Editing a Minibinder Against an NYN Domain Protein

The target is an NYN domain-containing protein from Candidatus Lambdaproteobacteria.

Target sequence: MPSVLRIAIFYDGTFFDKISKYFKFYHTRASYINFNGLHEFIRNKIAERYSTDAAYCHVVESHFFRGRFSFAAAKLANALEKDRILDQHLMYAGIQPHYHPMKETAEKAEEKGIDTWLSLEAYDMAVHKGFDLLVLFAGDQDFVPLIRKINSLGTRVMVLGADVEWEDNTGRRNWINTSQALINESCYPIMLNHEVDQRGNRNDSIIDGLFG

The starting binder, 66 residues long: GRRPTREEFVRAFRKFAESAGRELAELIRENGPLLSPALVKKAAQQFLEDRLPEWMFDFFREHERQ

Predicted structure:
């Protein structure tokens, strides 16, 4: 019986949101990313990479990190319903949410400390649980130290990112990129948009499962 | 035809902008005093960033279906 690969997935939630919105509003698929379909896609890519079957690739941890508005700020942003829907989607996909309040200075409010928080949690879990592979859904080079620490444990790292450029409906150029430094540190970098577009006919059930 | 004219888009966008602006002003009036100016700005930006793509997607999709 083939050994089971134990997979942990860690999402930079803001990076995921940008990519999911890209697929909804600016891609021909016209759909947000389905978390369960994304887990299936990940399992299949790992099975391909390591010459095994997806049935032996188990997602044992899945964690989503993002800043969250307070109640009043979410009301102002008209985000209360969207936040609740996200929480439900995460719950039904077995993804644990990790939310941090928006940080403020005198002049701005922003999502701060998420990269550090994600990195500390991911490393702590990797040390104590001994994953075979850690999937990092992120594009920021600030995660390079995390990848290096995970590599030093002997745990393999897949970076799931995006490398896409498009013209929005107002004619402006937009892009989502994954840092080359992050890609270079990964054992298995995958650009989700490249997979969708290169395999992106209607007859690929794994790609189709990402949407809907 | 199936694509809106520029005039149709501008007219519809103007109505959207007026409606969204009124809604945002009301949300700021109701919730802004509870928040720092930085959070008001950030939340207002998020309101607009969510509403505009959604409206545009719906607008162009409806015209393409016809």
């Amino acid at each position: 019986m083939p050994s089971v690969l134990r997979i942990a997935i860690f999402y930079d939630g803001t990076f995921f949101d940008k990519i999911s919105k890209y697929f909804k509003f600016y891609h021909t698929r016209a759909s947000y990313i389905n978390f369960n379909g994304l887990h299936e896609f990940i399992r299949n890519k790992i099975a391909e990479r390591y010459s095994t079957d997806a049935a032996y690739c188990h997602v044992v941890e899945s964690h989503f990190f993002r800043g969250r508005f307070s109640f009043a700020a979410a009301k102002l942003a008209n985000a209360l319903e969207k936040d609740r829907i996200l929480d439900q989607h995460l719950m039904y996909a077995g993804i644990q949410p990790h939310y941090h309040p928006m940080k403020e200075t005198a002049e701005k409010a922003e999502e701060k400390g998420i990269d550090t928080w994600l990195s500390l949690e991911a490393y702590d879990m990797a040390v104590h649980k001994g994953f075979d592979l850690l999937v990092l859904f992120a594009g920021d080079q600030d995660f390079v130290p995390l990848i290096r620490k995970i590599n030093s444990l002997g745990t393999r790292v897949m970076v799931l990112g995006a490398d896409v450029e498009w013209e929005d409906n107002t004619g402006r150029r937009n892009w989502i990129n994954t840092s080359q430094a992050l890609i270079n540190e990964s054992c298995y970098p995958i650009m989700l948009n490249h997979e969708v577009d290169q395999r992106g006919n209607r007859n690929d059930s794994i790609i189709d499962g990402l949407f809907g | 035809g199936r694509r809106p004219t520029r005039e149709e888009f501008v007219r519809a966008f103007r109505k959207f902008a007026e409606s969204a602006g009124r809604e945002l002003a009301e949300l700021i009036r109701e919730n802004g005093p509870l928040l720092s100016p930085a959070l008001v700005k950030k939340a207002a930006q998020q309101f607009l960033e969510d509403r505009l793509p959604e409206w545009m997607f719906d607008f162009f999709r409806e015209h393409e279906r016809q």

The site includes the target's helical residues Ala72, Ala73, Lys75, Leu76 and Ala77, with Phe69 and Asn78 in adjoining loops. It extends to strand residues Glu104 and Ala109, and to Lys21, Phe25, Lys82 and Asn169. All structures and effects on binding here are computed, not measured.

Each mutant is built on the running best, initially the starting design, and compared with it. Edited residues always belong to the binder.

Is predicted binding impaired by Leu39 to Val together with Asp50 to Ile?

Result: Yes, severely. In the second helix, Leu39 lies against the target's Phe69, Glu104 and Ala109, while Asp50 forms salt bridges with its Lys21 and Lys82. The mutant cannot be placed reliably. Valine has less reach and isoleucine has no charge, so either edit could be responsible.

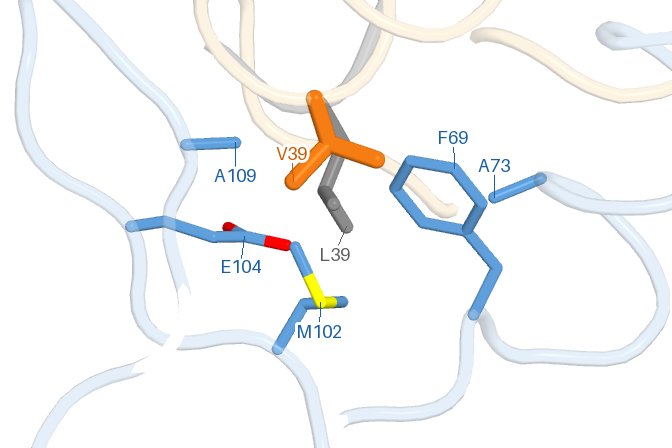
Leu39 to Val, with the old side chain gray, the new one orange, and target residues including Phe69, Glu104 and Ala109 blue. In every panel, a dashed line is a polar contact in that particular model; the text goes by what most predictions agree on, which may be fewer bonds.

Is the Leu27 to Ile mutant expected to bind the target worse?

Result: Yes, far worse. Leu27, in the first helix, rests on the target's Leu76. Isoleucine is similarly hydrophobic but branches next to the backbone, which may fit poorly here. No dependable complex emerges to check that idea.

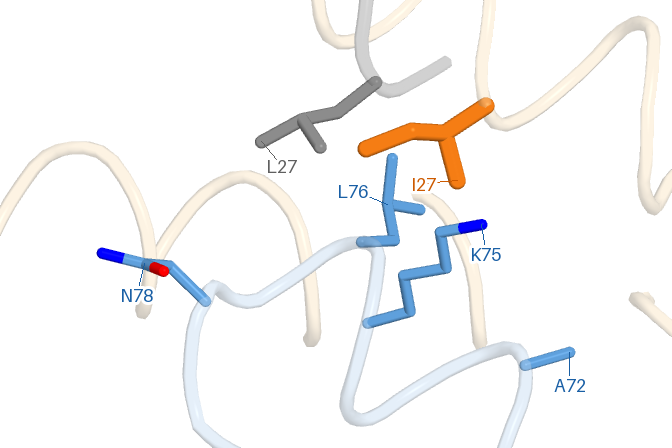
Leu27 to Ile beside the target's Lys75, Leu76 and Asn78.

True or false: Leu35 to Gly would boost predicted affinity.

Result: False; it falls steeply. From the loop between the helices, Leu35 covers the target's Ala72, Ala73 and Leu76. Glycine removes that nonpolar cover and probably loosens the loop, and the binder's position becomes uncertain.

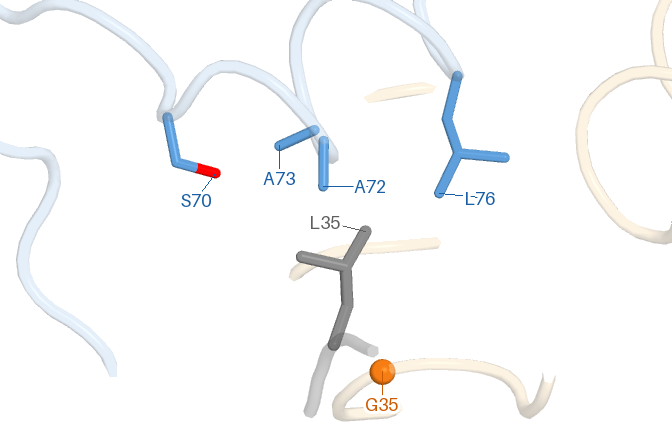
Leu35 to Gly with the target's Ala72, Ala73 and Leu76.

Up, down, or flat: modelled binding after Leu39 to Gln?

Result: Down. A polar amide replaces the leucine that meets the target's Phe69, Glu104 and Ala109. Losing hydrophobic contact may matter in this design, but the mutant's placement is too doubtful to tell.

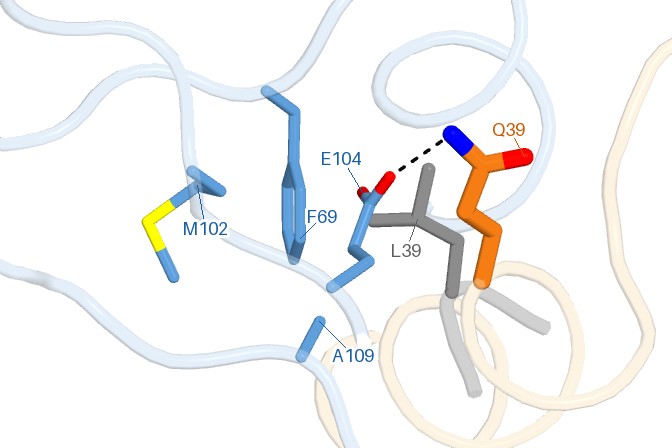
Leu39 to Gln near the target's Phe69, Glu104 and Ala109.

Does Met56 to Ser impair computed binding?

Result: Not at all; it is enhanced. Met56, in the second helix, lies against the target's loop residues Asn169 and Thr170, whereas serine only grazes Asn169. A small polar group may suit this polar loop, though reduced contact does not itself explain the gain. Ser56 joins the running best.

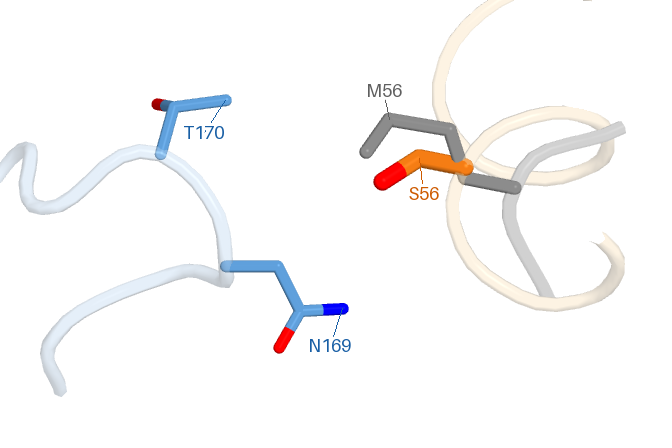
Met56 to Ser facing the target's Asn169 and Thr170.

Is the Phe47 to Met mutant predicted to bind worse?

Result: Yes, much worse. Phe47, in the second helix, sits against the target's Ala77 and Asn78. Flexible methionine may be a poor substitute for its rigid, flat ring, and no trustworthy binding arrangement is found.

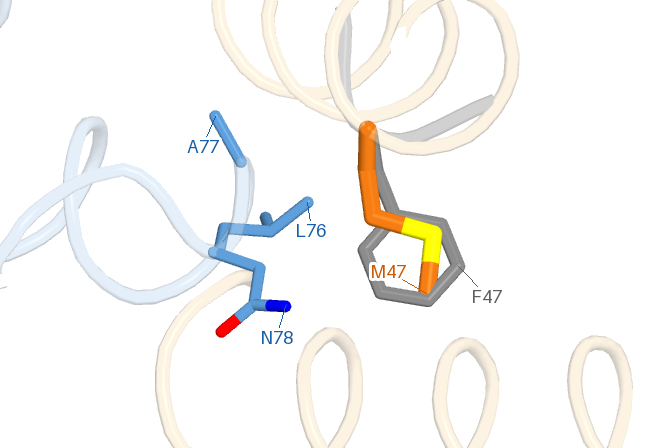
Phe47 to Met beside the target's Leu76, Ala77 and Asn78.

True or false: Ala43 to Ile would raise modelled affinity.

Result: False; it drops sharply. Ala43, also in the second helix, nestles against the target's Ala73, Leu76 and Ala77. The mutant has no reliable placement, plausibly because a branched side chain needs more room than these close helices leave.

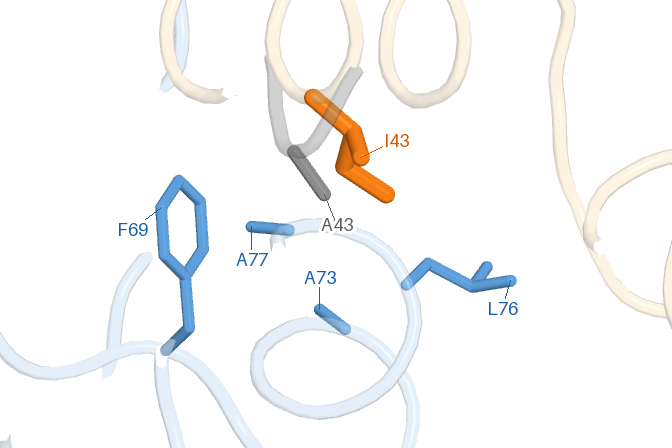
Ala43 to Ile among the target's Phe69, Ala73, Leu76 and Ala77.

Up, down, or flat: predicted binding after Ile28 to Ala plus Leu39 to Ile?

Result: Down. In the first helix, Ala28 still touches the target's Leu76, and Ile39 keeps leucine's current partners, Glu104 and Ala109. However, the binder's Ala43 loses the target's Ala73. The fit may have loosened, through either edit or both.

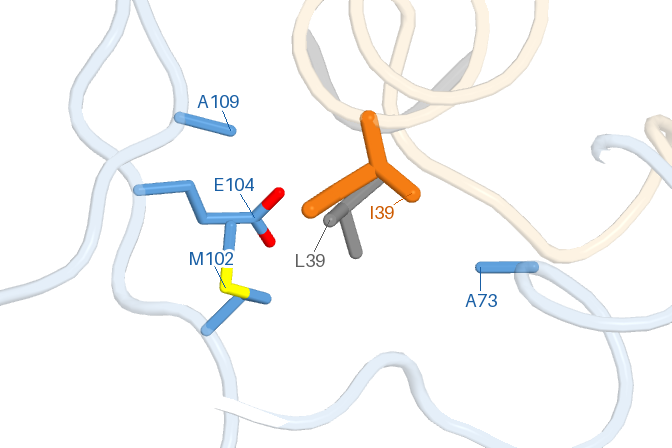
Leu39 to Ile with the target's Ala73, Glu104 and Ala109.

Is computed binding impaired by Ile28 to Met combined with Phe47 to Trp?

Result: Yes, greatly. The original side chains meet the target's Leu76 and its Ala77 and Asn78, respectively. Methionine is more flexible and tryptophan bulkier, but the modelled complex is unreliable and the effects cannot be separated.

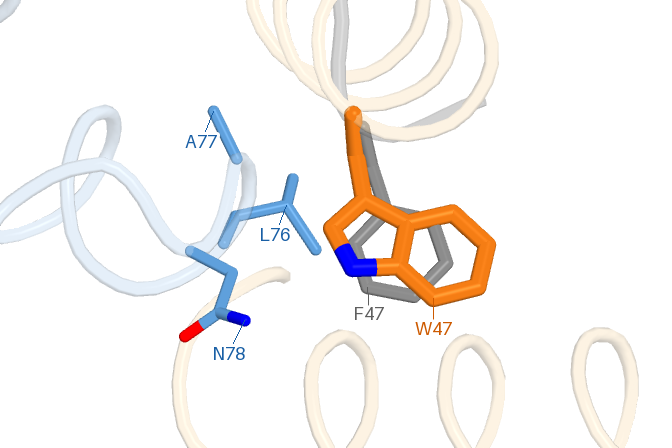
Phe47 to Trp near the target's Leu76, Ala77 and Asn78.

Should the Phe47 to Leu mutant bind worse in the prediction?

Result: Yes, far worse, again without a convincing placement. Like methionine, leucine keeps the position hydrophobic but lacks a ring. The target's Ala77 and Asn78 seem to favor phenylalanine's particular shape.

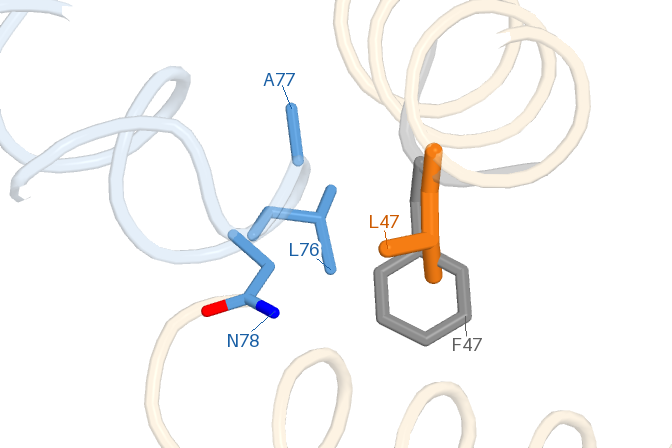
Phe47 to Leu alongside the target's Leu76, Ala77 and Asn78.

True or false: Leu34 to Phe with Ala43 to Ile would boost expected affinity.

Result: False; it goes far down. Leu34 ends the first helix against the target's Ala72, and this mutant's contacts are uncertain. Ile43 alone already causes a large loss, so little can be learned about Phe34.

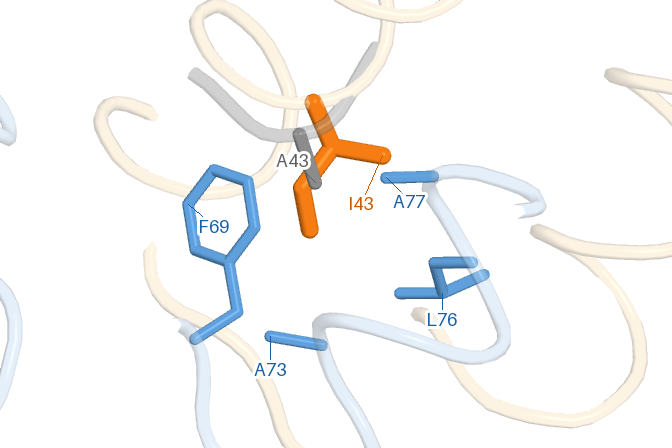
Ala43 to Ile next to the target's Ala73, Leu76 and Ala77.

Up, down, or flat: modelled binding after Leu39 to Gln, now with Ser56 present?

Result: About flat. Leucine touches the target's Glu104 and Ala109, while glutamine merely brushes Glu104. The binder's Ala38 loses the target's Lys108, and its Lys42 trades Ala109 for a salt bridge with Glu110, which may compensate. The same edit can evidently fare differently in another background. Leu39 stays.

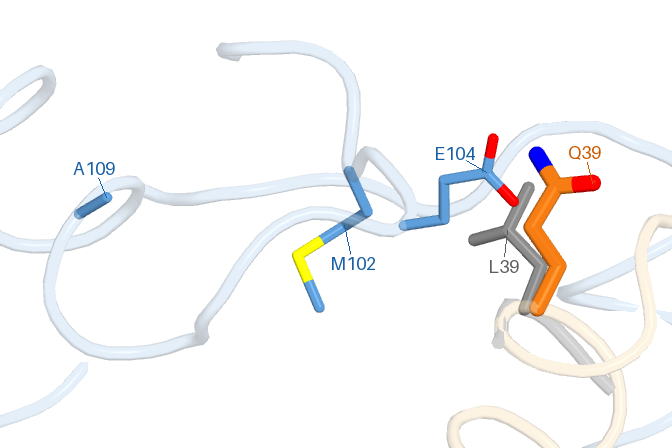
Leu39 to Gln with the target's Met102, Glu104 and Ala109.

Is predicted binding impaired by Asn31 to Tyr?

Result: Not at all; it is greatly enhanced. In the first helix, Asn31 touches the target's Lys75 and Leu76, whereas tyrosine lies against Ala72 and Lys75. Its broad ring probably covers the alanine and the lysine's hydrocarbon stem better than a small amide can. Tyr31 is carried forward.

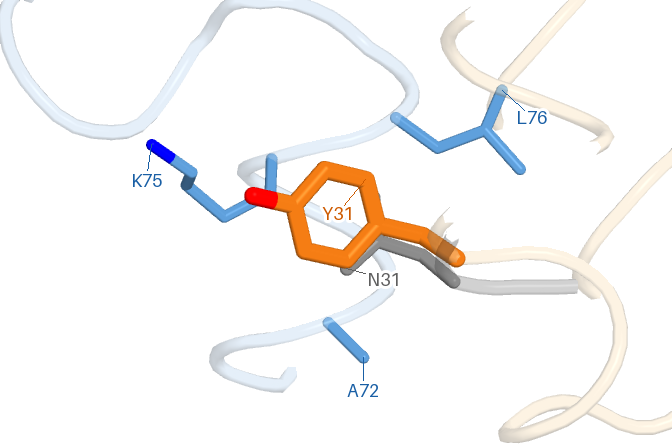
Asn31 to Tyr by the target's Ala72, Lys75 and Leu76.

Is the Lys42 to Leu mutant expected to bind worse?

Result: Yes, worse. In the second helix, leucine keeps lysine's contacts with the target's Phe69 and Ala109 and adds Met102. These contacts do not explain the loss. Perhaps the positive charge is useful near the target's acidic strand residues.

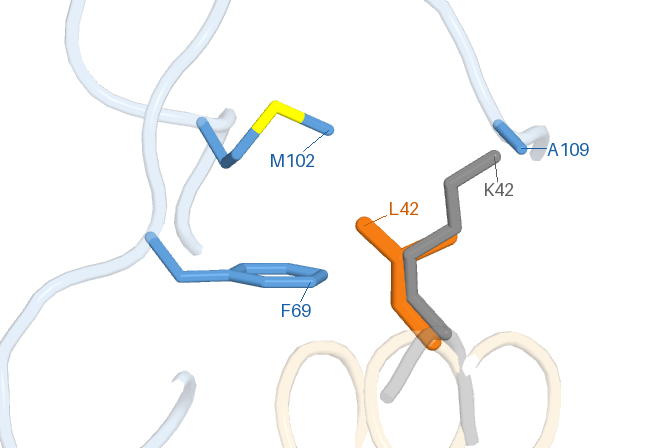
Lys42 to Leu near the target's Phe69, Met102 and Ala109.

True or false: Leu27 to Asn together with Pro53 to Met would boost computed affinity.

Result: True; it goes up. Asn27 still touches the target's Leu76 and adds a hydrogen bond to its backbone. In the second helix, Pro53 meets only the target's Phe25, while the longer methionine also reaches Lys21 and Tyr26. Elsewhere, the binder's Ala43 gains the target's Phe69 and its Gln46 loses Ala77. Either edit may help, and both enter the running best.

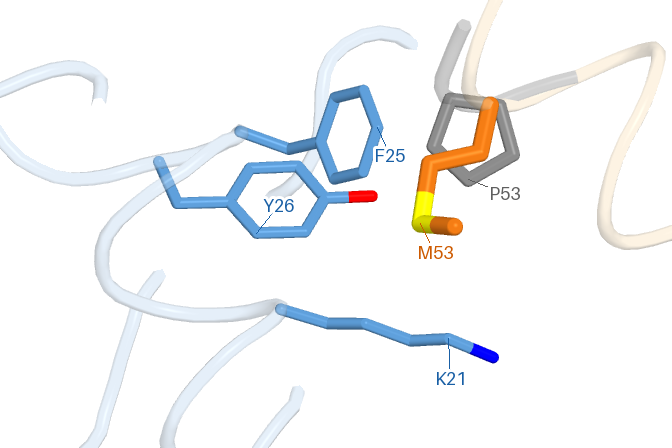
Pro53 to Met with the target's Lys21, Phe25 and Tyr26.

Up, down, or flat: predicted binding after Ala43 to Arg plus Glu54 to Tyr?

Result: Far down. Arg43 keeps the target's Phe69, Leu76 and Ala77 but loses Ala73. Tyr54 still meets its Phe25 and Lys82 and forms a hydrogen bond to its Tyr32, but gives up glutamate's salt bridge with Lys82. The binder's Asn27 and Ile28 both leave Leu76, taking the backbone hydrogen bond with them, despite new contacts elsewhere. Crowding at position 43 would fit the isoleucine result, though neither edit is isolated here.

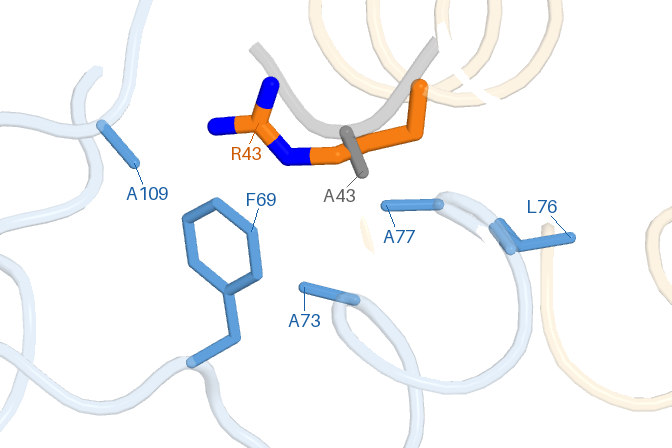
Ala43 to Arg among the target's Phe69, Ala73, Leu76 and Ala77.

The best design overall carries Leu27 to Asn, Asn31 to Tyr, Pro53 to Met and Met56 to Ser. It is predicted to bind far better than the start, with a confidently modelled interface.

Final sequence: GRRPTREEFVRAFRKFAESAGRELAENIREYGPLLSPALVKKAAQQFLEDRLMEWSFDFFREHERQ

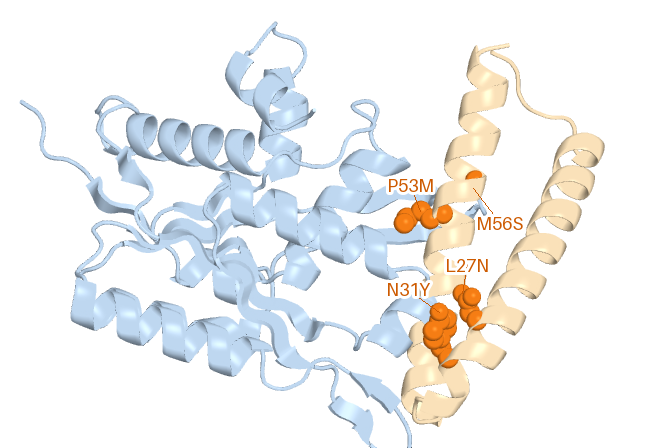
The final complex, with the target pale blue, the binder pale orange, and side chains that differ from the start as orange spheres.

The predictions favor a close fit around the target's helix from Ala72 to Ala77. On the binder, that means tyrosine at position 31, leucine at 35, small alanine at 43 and phenylalanine at 47. Toward the strands, they favor keeping Lys42, while Leu39 is unbeaten but sometimes replaceable. At the target's Asn169 loop, serine at 56 does better than methionine.

Asn27, bonding to the target's Leu76 backbone, and Met53, against its Phe25, are favored as a pair. Asp50 and Glu54 complement the target's lysines, although neither is tested alone. The predictions argue against isoleucine at 27, glycine at 35, leucine at 42, bulk at 43 and loss of the ring at 47.